# Side-chain replacements in an antibody against prostaglandin E synthase 2

The target is the GST C-terminal domain of human prostaglandin E synthase 2.

Target sequence: YIVREGKFGAVEGAVAKYMGAAAMYLISKRLKSRHRLQDNVREDLYEAADKWVAAVGKDRPFMGGQKPNLADLAVYGVLRVMEGLDAFDDLMQHTHIQPWYLRVERAITEASPAH

Starting antibody Fv: VH: QVQLVQSGAEVKKPGASVKVSCKASGYTSDDYMINWMRQAPGQGLEWMGWIFIGLGKPTYADKFQGRVTFTLDTSISTAYMELSRLRSDDTAVYYCARELFTGEEEGGFSIWGQGTLVTVSS VL: DVVMTQSPLSLPVTLGQPASISCRSSQSLSSKYRPTYLHWYLQKPGQSPQLLIYEVSKRASGVPDRFSGSGSGTDFTLKISRVEAEDVGVYYCMQDNRRPITFGQGTKLEIK

This is the structural model for those sequences.
Amino acid sequence: YIVREGKFGAVEGAVAKYMGAAAMYLISKRLKSRHRLQDNVREDLYEAADKWVAAVGKDRPFMGGQKPNLADLAVYGVLRVMEGLDAFDDLMQHTHIQPWYLRVERAITEASPAH
Amino acid sequence: QVQLVQSGAEVKKPGASVKVSCKASGYTSDDYMINWMRQAPGQGLEWMGWIFIGLGKPTYADKFQGRVTFTLDTSISTAYMELSRLRSDDTAVYYCARELFTGEEEGGFSIWGQGTLVTVSS
Amino acid sequence: DVVMTQSPLSLPVTLGQPASISCRSSQSLSSKYRPTYLHWYLQKPGQSPQLLIYEVSKRASGVPDRFSGSGSGTDFTLKISRVEAEDVGVYYCMQDNRRPITFGQGTKLEIK
């Protein structure tokens, strides 16, 4: 840990919190948009996803480095709940979070029976 | 040195299916995507979708959803694109291209297959 | 979908002279946290596309320094400071900021 890790920890927590709130709101509203409210929530979700991807960076596959950490799993879990919704498909189209999402899914799948 | 080698040209009739292979050589990682594009004669490039090699999980462009299937045979390092219910306007050169995300300094598609001409004629 | 519009579509150039190709996106590719994934490819006659420029202005490995890219937002430019015979082909811009990935229509560069 260092000052940058503490800052990343705050970014990790903030992103997970906002993504979780946005996902629950969209799920509960059946995604029938009232133009301004729905657009604001989706835009916040897109910005949070972009911030997450930037924080992971290009030099490692996960926030946890070579393996997913608890923050990776928390963010993955929030998005996993959204699978099947239009908002999930839109998130994957409007941001570059999908490659990281699939890497976490692979890591979980490979670890399930063998560990 | 990574290379992508595609299967040879195909001639098909309308209503048939075609399966194009894309064999990769010279790499030790499975953290990448194979993207599929096509180019009709005298026209530009069109993205068809991609497959994540790590899980064999495909993503399709909406235009091709329901007609295209991406698959993978990891034992021979080969990705496949199958396009069904062919029409004459599916005549094109089909390309695969590799996309890396981890440890890759260059963005975009730096490695392309040589292309596969698919001709659909009645 | 993001529409990418190139101009000109046909570009005859005298050897040794500069060339410039414009690419315009229907939506801004600017983002607070995301790089601008605007890339340029050259497809020489009878060949697959090859990467020239990635992320607006970064030259791909092995690409001569006579090629440069610039731009932001919706407006992007590929420049060739001195056209050589080997530069003949069709130039494409591509965006990967939003899926589906989309290409420009292409600019065919020819020697006069």
């Amino acid at each position: 840990y260092i000052v940058r890790e503490g800052k990343f920890g705050a970014v990790e927590g903030a992103v997970a919190k906002y993504m979780g709130a946005a996902a629950m709101y969209l799920i509960s509203k059946r995604l029938k948009s009232r133009h301004r409210l729905q657009d604001n929530v989706r835009e916040d979700l897109y910005e949070a996803a972009d911030k997450w991807v930037a924080a992971v960076g290009k030099d490692r596959p996960f926030m946890g480095g070579q393996k997913p950490n608890l923050a990776d799993l928390a963010v993955y879990g929030v998005l996993r709940v959204m699978e099947g919704l239009d908002a999930f498909d839109d998130l994957m189209q409007h941001t570059h979070i999908q490659p990281w999402y699939l890497r976490v899914e692979r890591a979980i799948t490979e670890a399930s029976p063998a560990h | 040195q990574v290379q992508l080698v595609q299967s040879g040209a195909e001639v098909k009739k309308p209503g048939a299916s075609v399966k194009v292979s894309c064999k990769a050589s010279g790499y030790t990682s499975d953290d990448y995507m194979i993207n599929w594009m096509r180019q009709a004669p005298g026209q530009g490039l069109e993205w068809m979708g991609w497959i994540f090699i790590g899980l064999g999980k495909p993503t399709y462009a909406d235009k091709f959803q329901g007609r295209v299937t991406f698959t993978l045979d990891t034992s021979i390092s080969t990705a496949y694109m199958e396009l069904s219910r062919l029409r004459s306007d599916d005549t094109a050169v089909y390309y695969c291209a590799r996309e890396l995300f981890t440890g890759e300094e260059e963005g975009g598609f730096s490695i392309w297959g040589q292309g596969t001409l698919v001709t659909v004629s009645s | 979908d993001v529409v990418m519009t190139q101009s000109p579509l046909s570009l005859p150039v005298t050897l040794g002279q500069p060339a410039s190709i414009s690419c315009r996106s229907s939506q801004s590719l600017s983002s607070k946290y995301r790089p601008t994934y605007l890339h340029w490819y050259l497809q020489k006659p009878g060949q697959s596309p090859q990467l020239l420029i990635y992320e607006v202005s970064k030259r791909a490995s092995g690409v001569p320094d006579r090629f440069s890219g610039s731009g932001s937002g919706t407006d992007f430019t590929l420049k060739i400071s001195r056209v050589e015979a080997e530069d003949v082909g069709v130039y494409y811009c591509m965006q990967d900021n939003r899926r589906p990935i989309t290409f420009g229509q292409g600019t065919k560069l020819e020697i006069k």

Every structure and effect described here comes from a computed prediction, not a measurement.

## The light-chain loops

The first design makes the replacement L:R98L. (H: and L: mark the antibody's heavy and light chains, target residues have no prefix, and each chain is numbered sequentially.) In the starting antibody, this CDR-L3 arginine hydrogen-bonds to the target's H94. Predicted affinity after the replacement stands level with that of the reference, meaning the best design so far, so leucine is not kept. It makes no lasting contact with the target, which suggests that the hydrogen bond is dispensable here.

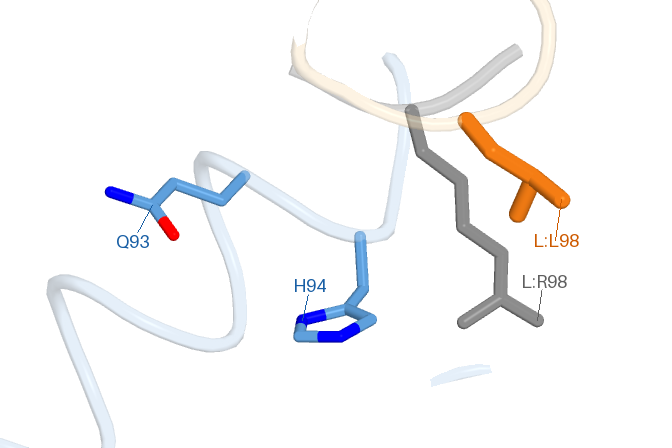
L:R98L beside target Q93 and H94, with the old side chain in gray, the new one in orange and target residues in blue. Each close-up shows one of several predicted models, with close polar atoms joined by dashes; the text follows the consensus of the predictions, so the two can differ.

L:K32N replaces a CDR-L1 lysine that forms a salt bridge with E47. With this variant on the binder, predicted affinity decreases relative to the reference. The antibody can no longer be placed reliably on the target, so its new contacts are unknown. Asparagine is short and neutral, and the loss of the charge pair is a plausible cause.

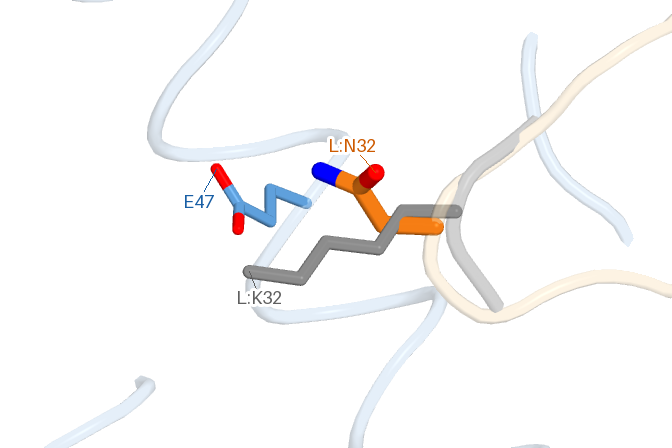
L:K32N with target E47.

L:D96Q changes a CDR-L3 aspartate whose backbone hydrogen-bonds to the target's H96. The variant shows reduced binding in the prediction, and its position on the target is uncertain. Glutamine has the same backbone groups, so the aspartate's charge or shorter length may matter, perhaps in shaping the loop.

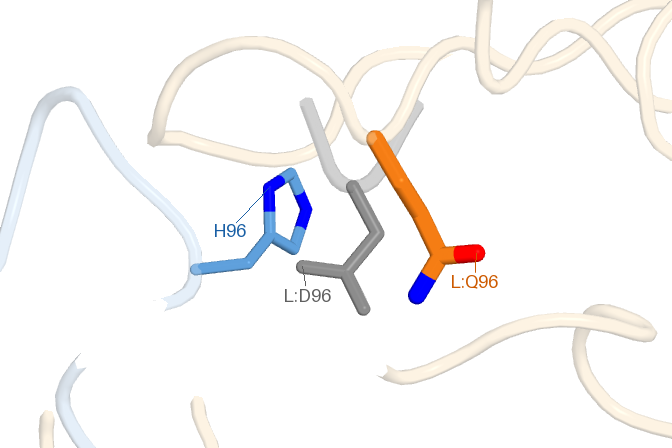
L:D96Q with target H96.

## Close contacts on both chains

H:G103D puts a side chain on a CDR-H3 glycine that shares a backbone-to-backbone hydrogen bond with the target's K58. Modelled affinity stands below that of the reference. No dependable arrangement of the complex emerges. Glycine allows tight turns and close backbone approaches, and aspartate may hinder either.

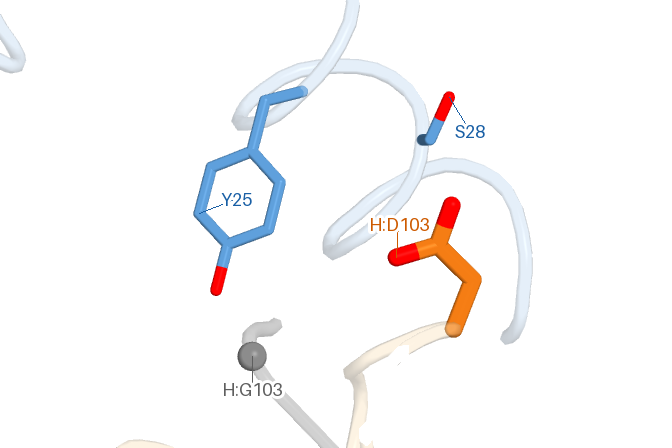
H:G103D, with the old binder overlaid on the new pose and target Y25 and S28 drawn.

L:Y37Q removes a CDR-L1 ring that rests against the target's H96. With glutamine there, computed affinity falls relative to the reference. The pose is too uncertain to read, but a flexible amide is probably a poor substitute for a flat aromatic surface against histidine.

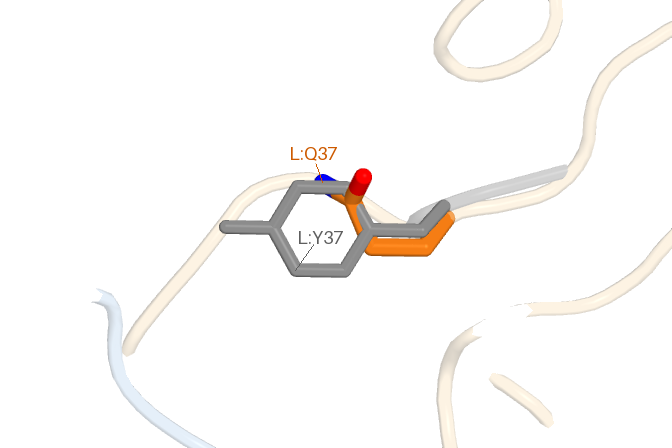
L:Y37Q, with the old binder overlaid on the new pose and no target residue near enough to draw.

H:L55D changes a CDR-H2 leucine that lies along a target helix, touching L102, E105 and R106. The variant shows weaker predicted binding, again without a trustworthy pose. Aspartate gives up nonpolar surface and would bring a negative charge near E105, and either could be costly.

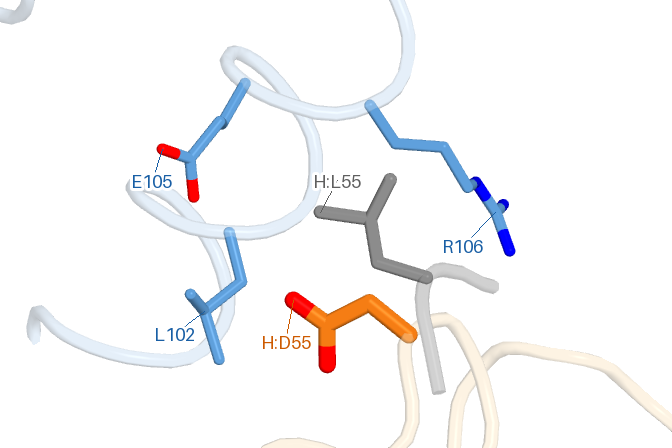
H:L55D with target L102, E105 and R106.

## Heavy-chain positions away from the target

H:E99Q neutralizes a CDR-H3 glutamate that has no consistent contact with the target. Predicted affinity stands far above that of the reference, and this design becomes the new reference. Glutamine makes no consistent contact either. Elsewhere, L:R98 settles against H94, H:K57 leaves L102, and L:K58 approaches the like-charged target K58. These shifts do not explain so large a gain. One possibility is that the loop holds its binding shape more easily without a charge at this position.

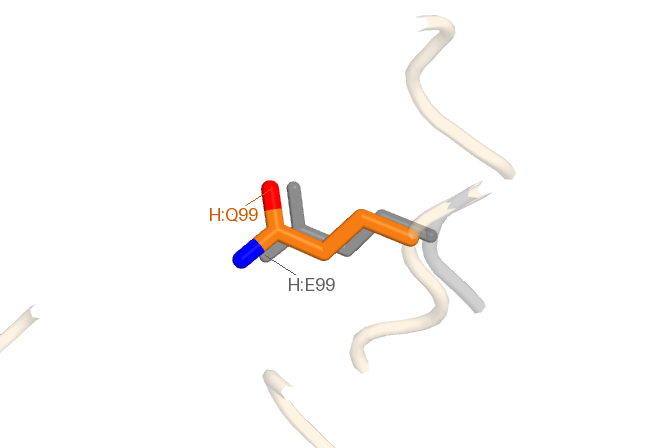
H:E99Q, with no target residue close enough to draw.

H:P58T replaces a CDR-H2 proline that also lacks a stable target contact. With this variant on the binder, expected affinity roughly matches the reference, and proline stays. Threonine does not engage the target. Nearby, H:L55 and H:K57 gain packing against L102 while H:T59 loses its hydrogen bond to Q98, so small gains and losses may cancel.

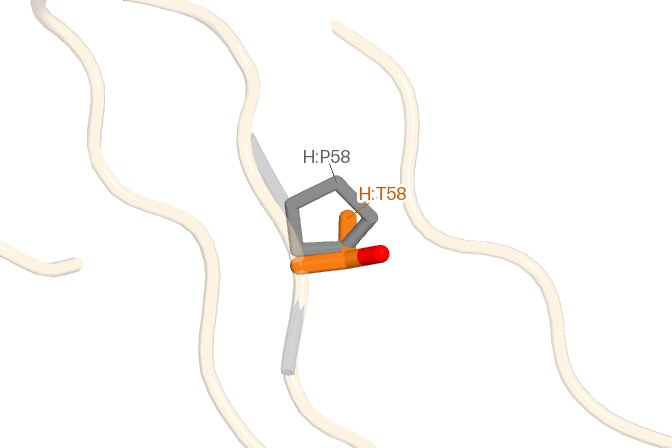
H:P58T, with no target residue within drawing range.

## The tip of CDR-H3

H:T102M lengthens a residue that only grazes K58, R60, P61 and R103. The variant shows essentially unchanged binding in the prediction and is not carried forward. Methionine does pack against P61 and R103, but that contact may be too modest to repay the cost of ordering a flexible side chain.

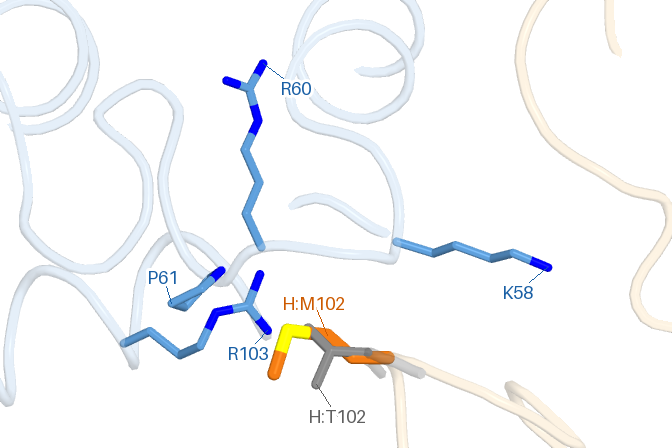
H:T102M with target K58, R60, P61 and R103.

H:F101Y adds a hydroxyl to the neighboring ring, which sits against H96 and P99. Computed affinity stands below that of the reference. Tyrosine keeps P99 but trades H96 for R103, and new polar contacts elsewhere do not make up the difference. The hydroxyl may be hard to accommodate where the nonpolar ring fits.

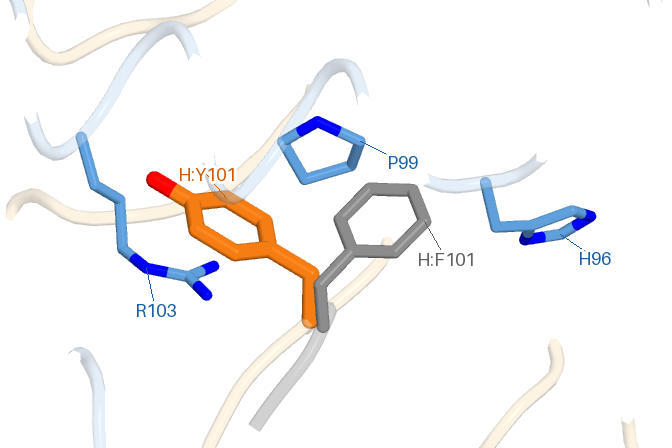
H:F101Y with target H96, P99 and R103.

## CDR-L3 and CDR-H2, from target Q93 to R103

L:R99Y replaces a CDR-L3 arginine that packs against Q93 and shares a backbone hydrogen bond with it. With tyrosine in its place, predicted affinity drops sharply relative to the reference. The packing survives, but the hydrogen bond goes, as does the one between H:G103 and K58. The ring may disturb how this version of the antibody seats on the target.

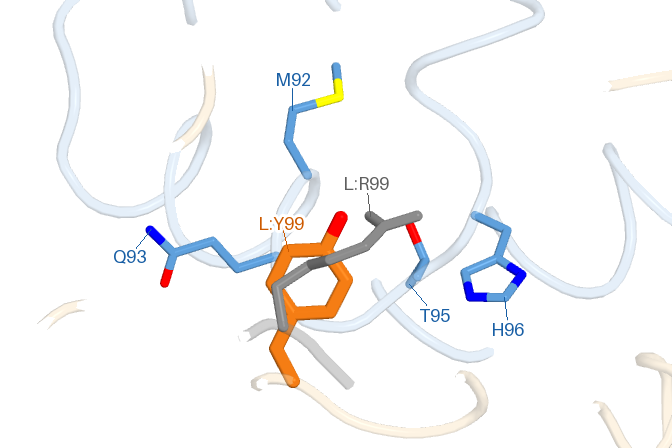
L:R99Y with target M92, Q93, T95 and H96.

L:R99S puts a small polar residue at the same position beside Q93. This variant shows greatly reduced binding in the prediction. Serine keeps both the packing and the backbone bond, although H:T59 loses its bond to Q98. The local contacts therefore do not explain the drop. Arginine's reach or charge may matter in this reference.

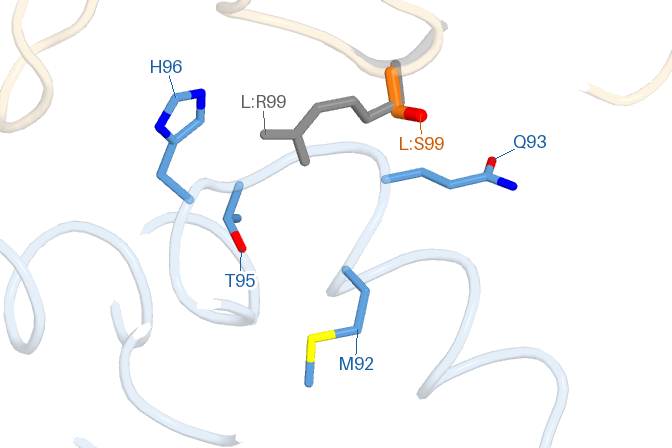
L:R99S with target M92, Q93, T95 and H96.

H:F52Y adds a hydroxyl to a CDR-H2 ring that touches L102 and R103. Modelled affinity stands above that of the reference, so the replacement is carried forward with H:E99Q. Tyrosine packs against L102 alone, and H:L55 gains contact with that leucine too. No new hydrogen bond to the target appears, so the benefit may come from a snugger fit around L102.

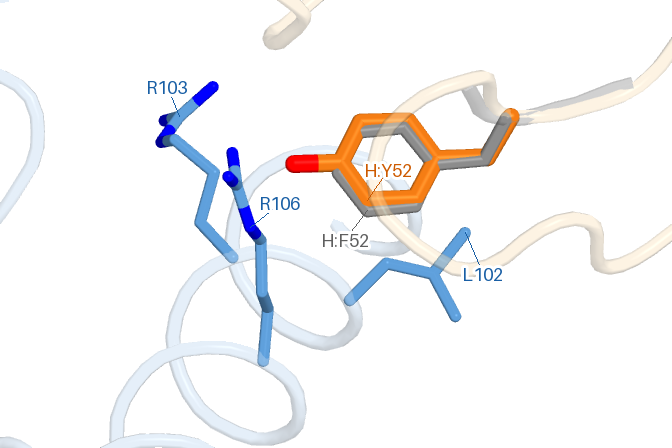
H:F52Y with target L102, R103 and R106.

L:D96T returns to the aspartate whose backbone bonds to H96. With threonine on the binder, expected affinity decreases relative to the reference. The backbone bond remains and H:E106 gains a salt bridge to K58, but H:M33 loses its packing against P99, as does H:W50 against Q98. Both threonine and glutamine remove the charge and fare worse, which suggests that aspartate supports the interface indirectly.

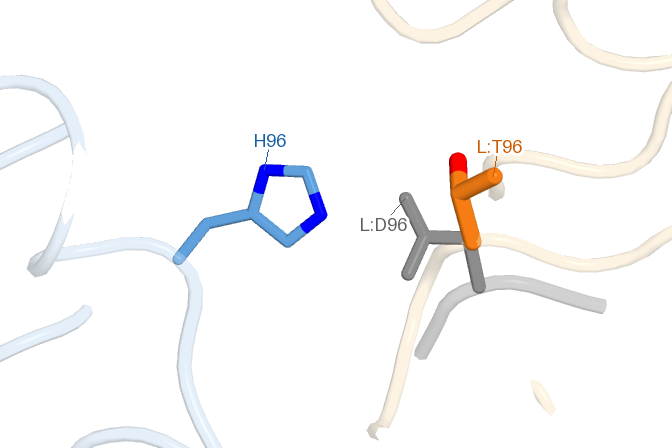
L:D96T with target H96.

## CDR-H3 and CDR-L3 against the target

H:T102W puts a large double ring in place of the threonine, which in the current reference just brushes K58, R60 and R103. The variant shows improved predicted binding and becomes the reference. Tryptophan packs against K58, R60, P61 and R103. Its broad face probably suits the proline ring and the long lysine and arginine side chains, enough to outweigh a lost salt bridge between H:D31 and R103.

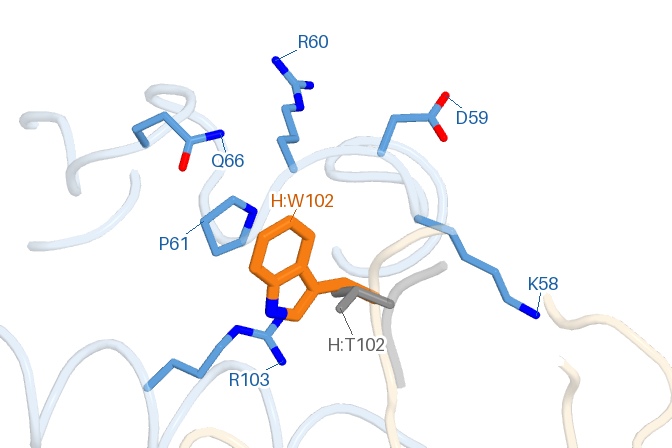
H:T102W with target K58, D59, R60, P61, Q66 and R103.

L:R99Y is now made in a reference that also carries H:F52Y and H:T102W. Here the arginine has its Q93 contacts plus hydrogen bonds to Q98 and the backbone of M92. Predicted affinity stands about level with that of the reference, and arginine stays. This time tyrosine keeps the backbone bond to Q93 and packs against both Q93 and H96. The heavy-chain replacements may steady the complex enough to tolerate a change that is very costly without them, though their separate roles are untested.

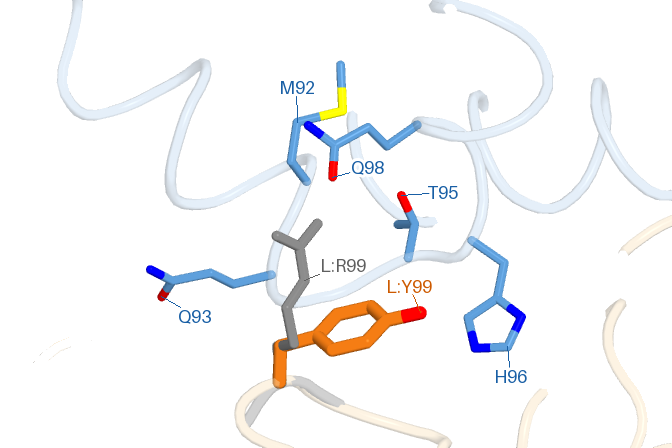
L:R99Y with target M92, Q93, T95, H96 and Q98.

H:W102V swaps the ring spanning K58, R60, P61 and R103 for a small branched side chain. With valine there, computed affinity decreases relative to the reference. Valine packs against R60 only, and the neighboring H:G103 loses its backbone bond to K58. Nonpolar character alone seems insufficient at this position.

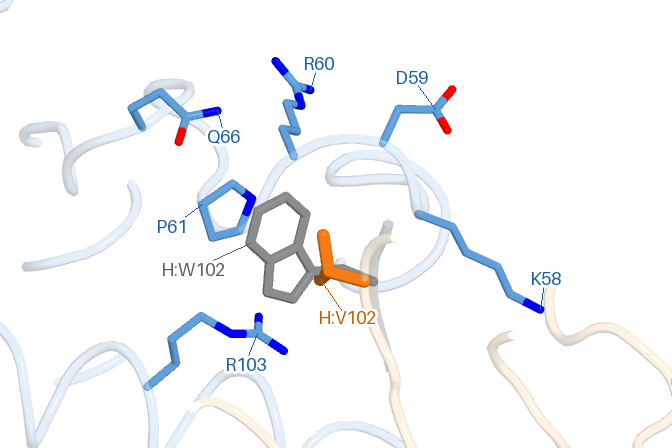
H:W102V with target K58, D59, R60, P61, Q66 and R103.

H:W102G removes the side chain from that same patch altogether. The variant shows reduced binding in the prediction, so tryptophan stays. Glycine scarcely reaches K58, and the H:G103 backbone bond is lost again. Taken with threonine, methionine and valine, this suggests that the patch rewards a side chain broad enough to cover it.

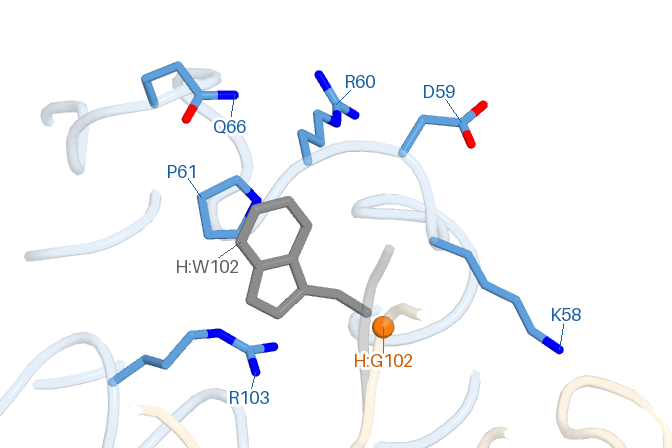
H:W102G with target K58, D59, R60, P61, Q66 and R103.

## The whole interface

The best design of the series carries H:F52Y, H:E99Q and H:T102W with an unchanged light chain, and its predicted affinity stands far above that of the start.

Its sequence: VH: QVQLVQSGAEVKKPGASVKVSCKASGYTSDDYMINWMRQAPGQGLEWMGWIYIGLGKPTYADKFQGRVTFTLDTSISTAYMELSRLRSDDTAVYYCARQLFWGEEEGGFSIWGQGTLVTVSS VL: DVVMTQSPLSLPVTLGQPASISCRSSQSLSSKYRPTYLHWYLQKPGQSPQLLIYEVSKRASGVPDRFSGSGSGTDFTLKISRVEAEDVGVYYCMQDNRRPITFGQGTKLEIK

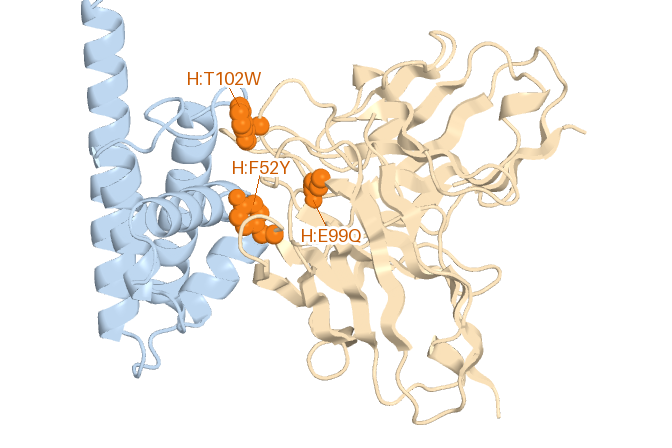
The whole final complex, with the target in pale blue, the binder in pale orange and the side chains that differ from the start as orange spheres.

In CDR-H3, the predictions favor tryptophan at H:102 to cover K58, R60, P61 and R103. On either side, they prefer phenylalanine over tyrosine at H:101, against P99, and glycine over aspartate at H:103, where the backbone meets K58. They strongly favor neutral glutamine over glutamate at H:99, even though it makes no steady contact. In CDR-H2, they favor tyrosine at H:52 and leucine at H:55 around the target's L102.

On the light chain, the predictions favor lysine at L:32 near E47, an aromatic ring at L:37 against H96, and aspartate at L:96. Arginine is the safest choice at L:99, where tolerance for tyrosine depends on the rest of the antibody, while L:98 accepts leucine in the starting design. L:Y33 and L:R34 contact the helix around D50 in both the starting and best designs, but no replacement tests them.

The changes to avoid, by these predictions, are acidic side chains at H:55, H:99 or H:103, small ones at H:102 or L:99, removal of the ring at L:37, and loss of the charges at L:32 and L:96.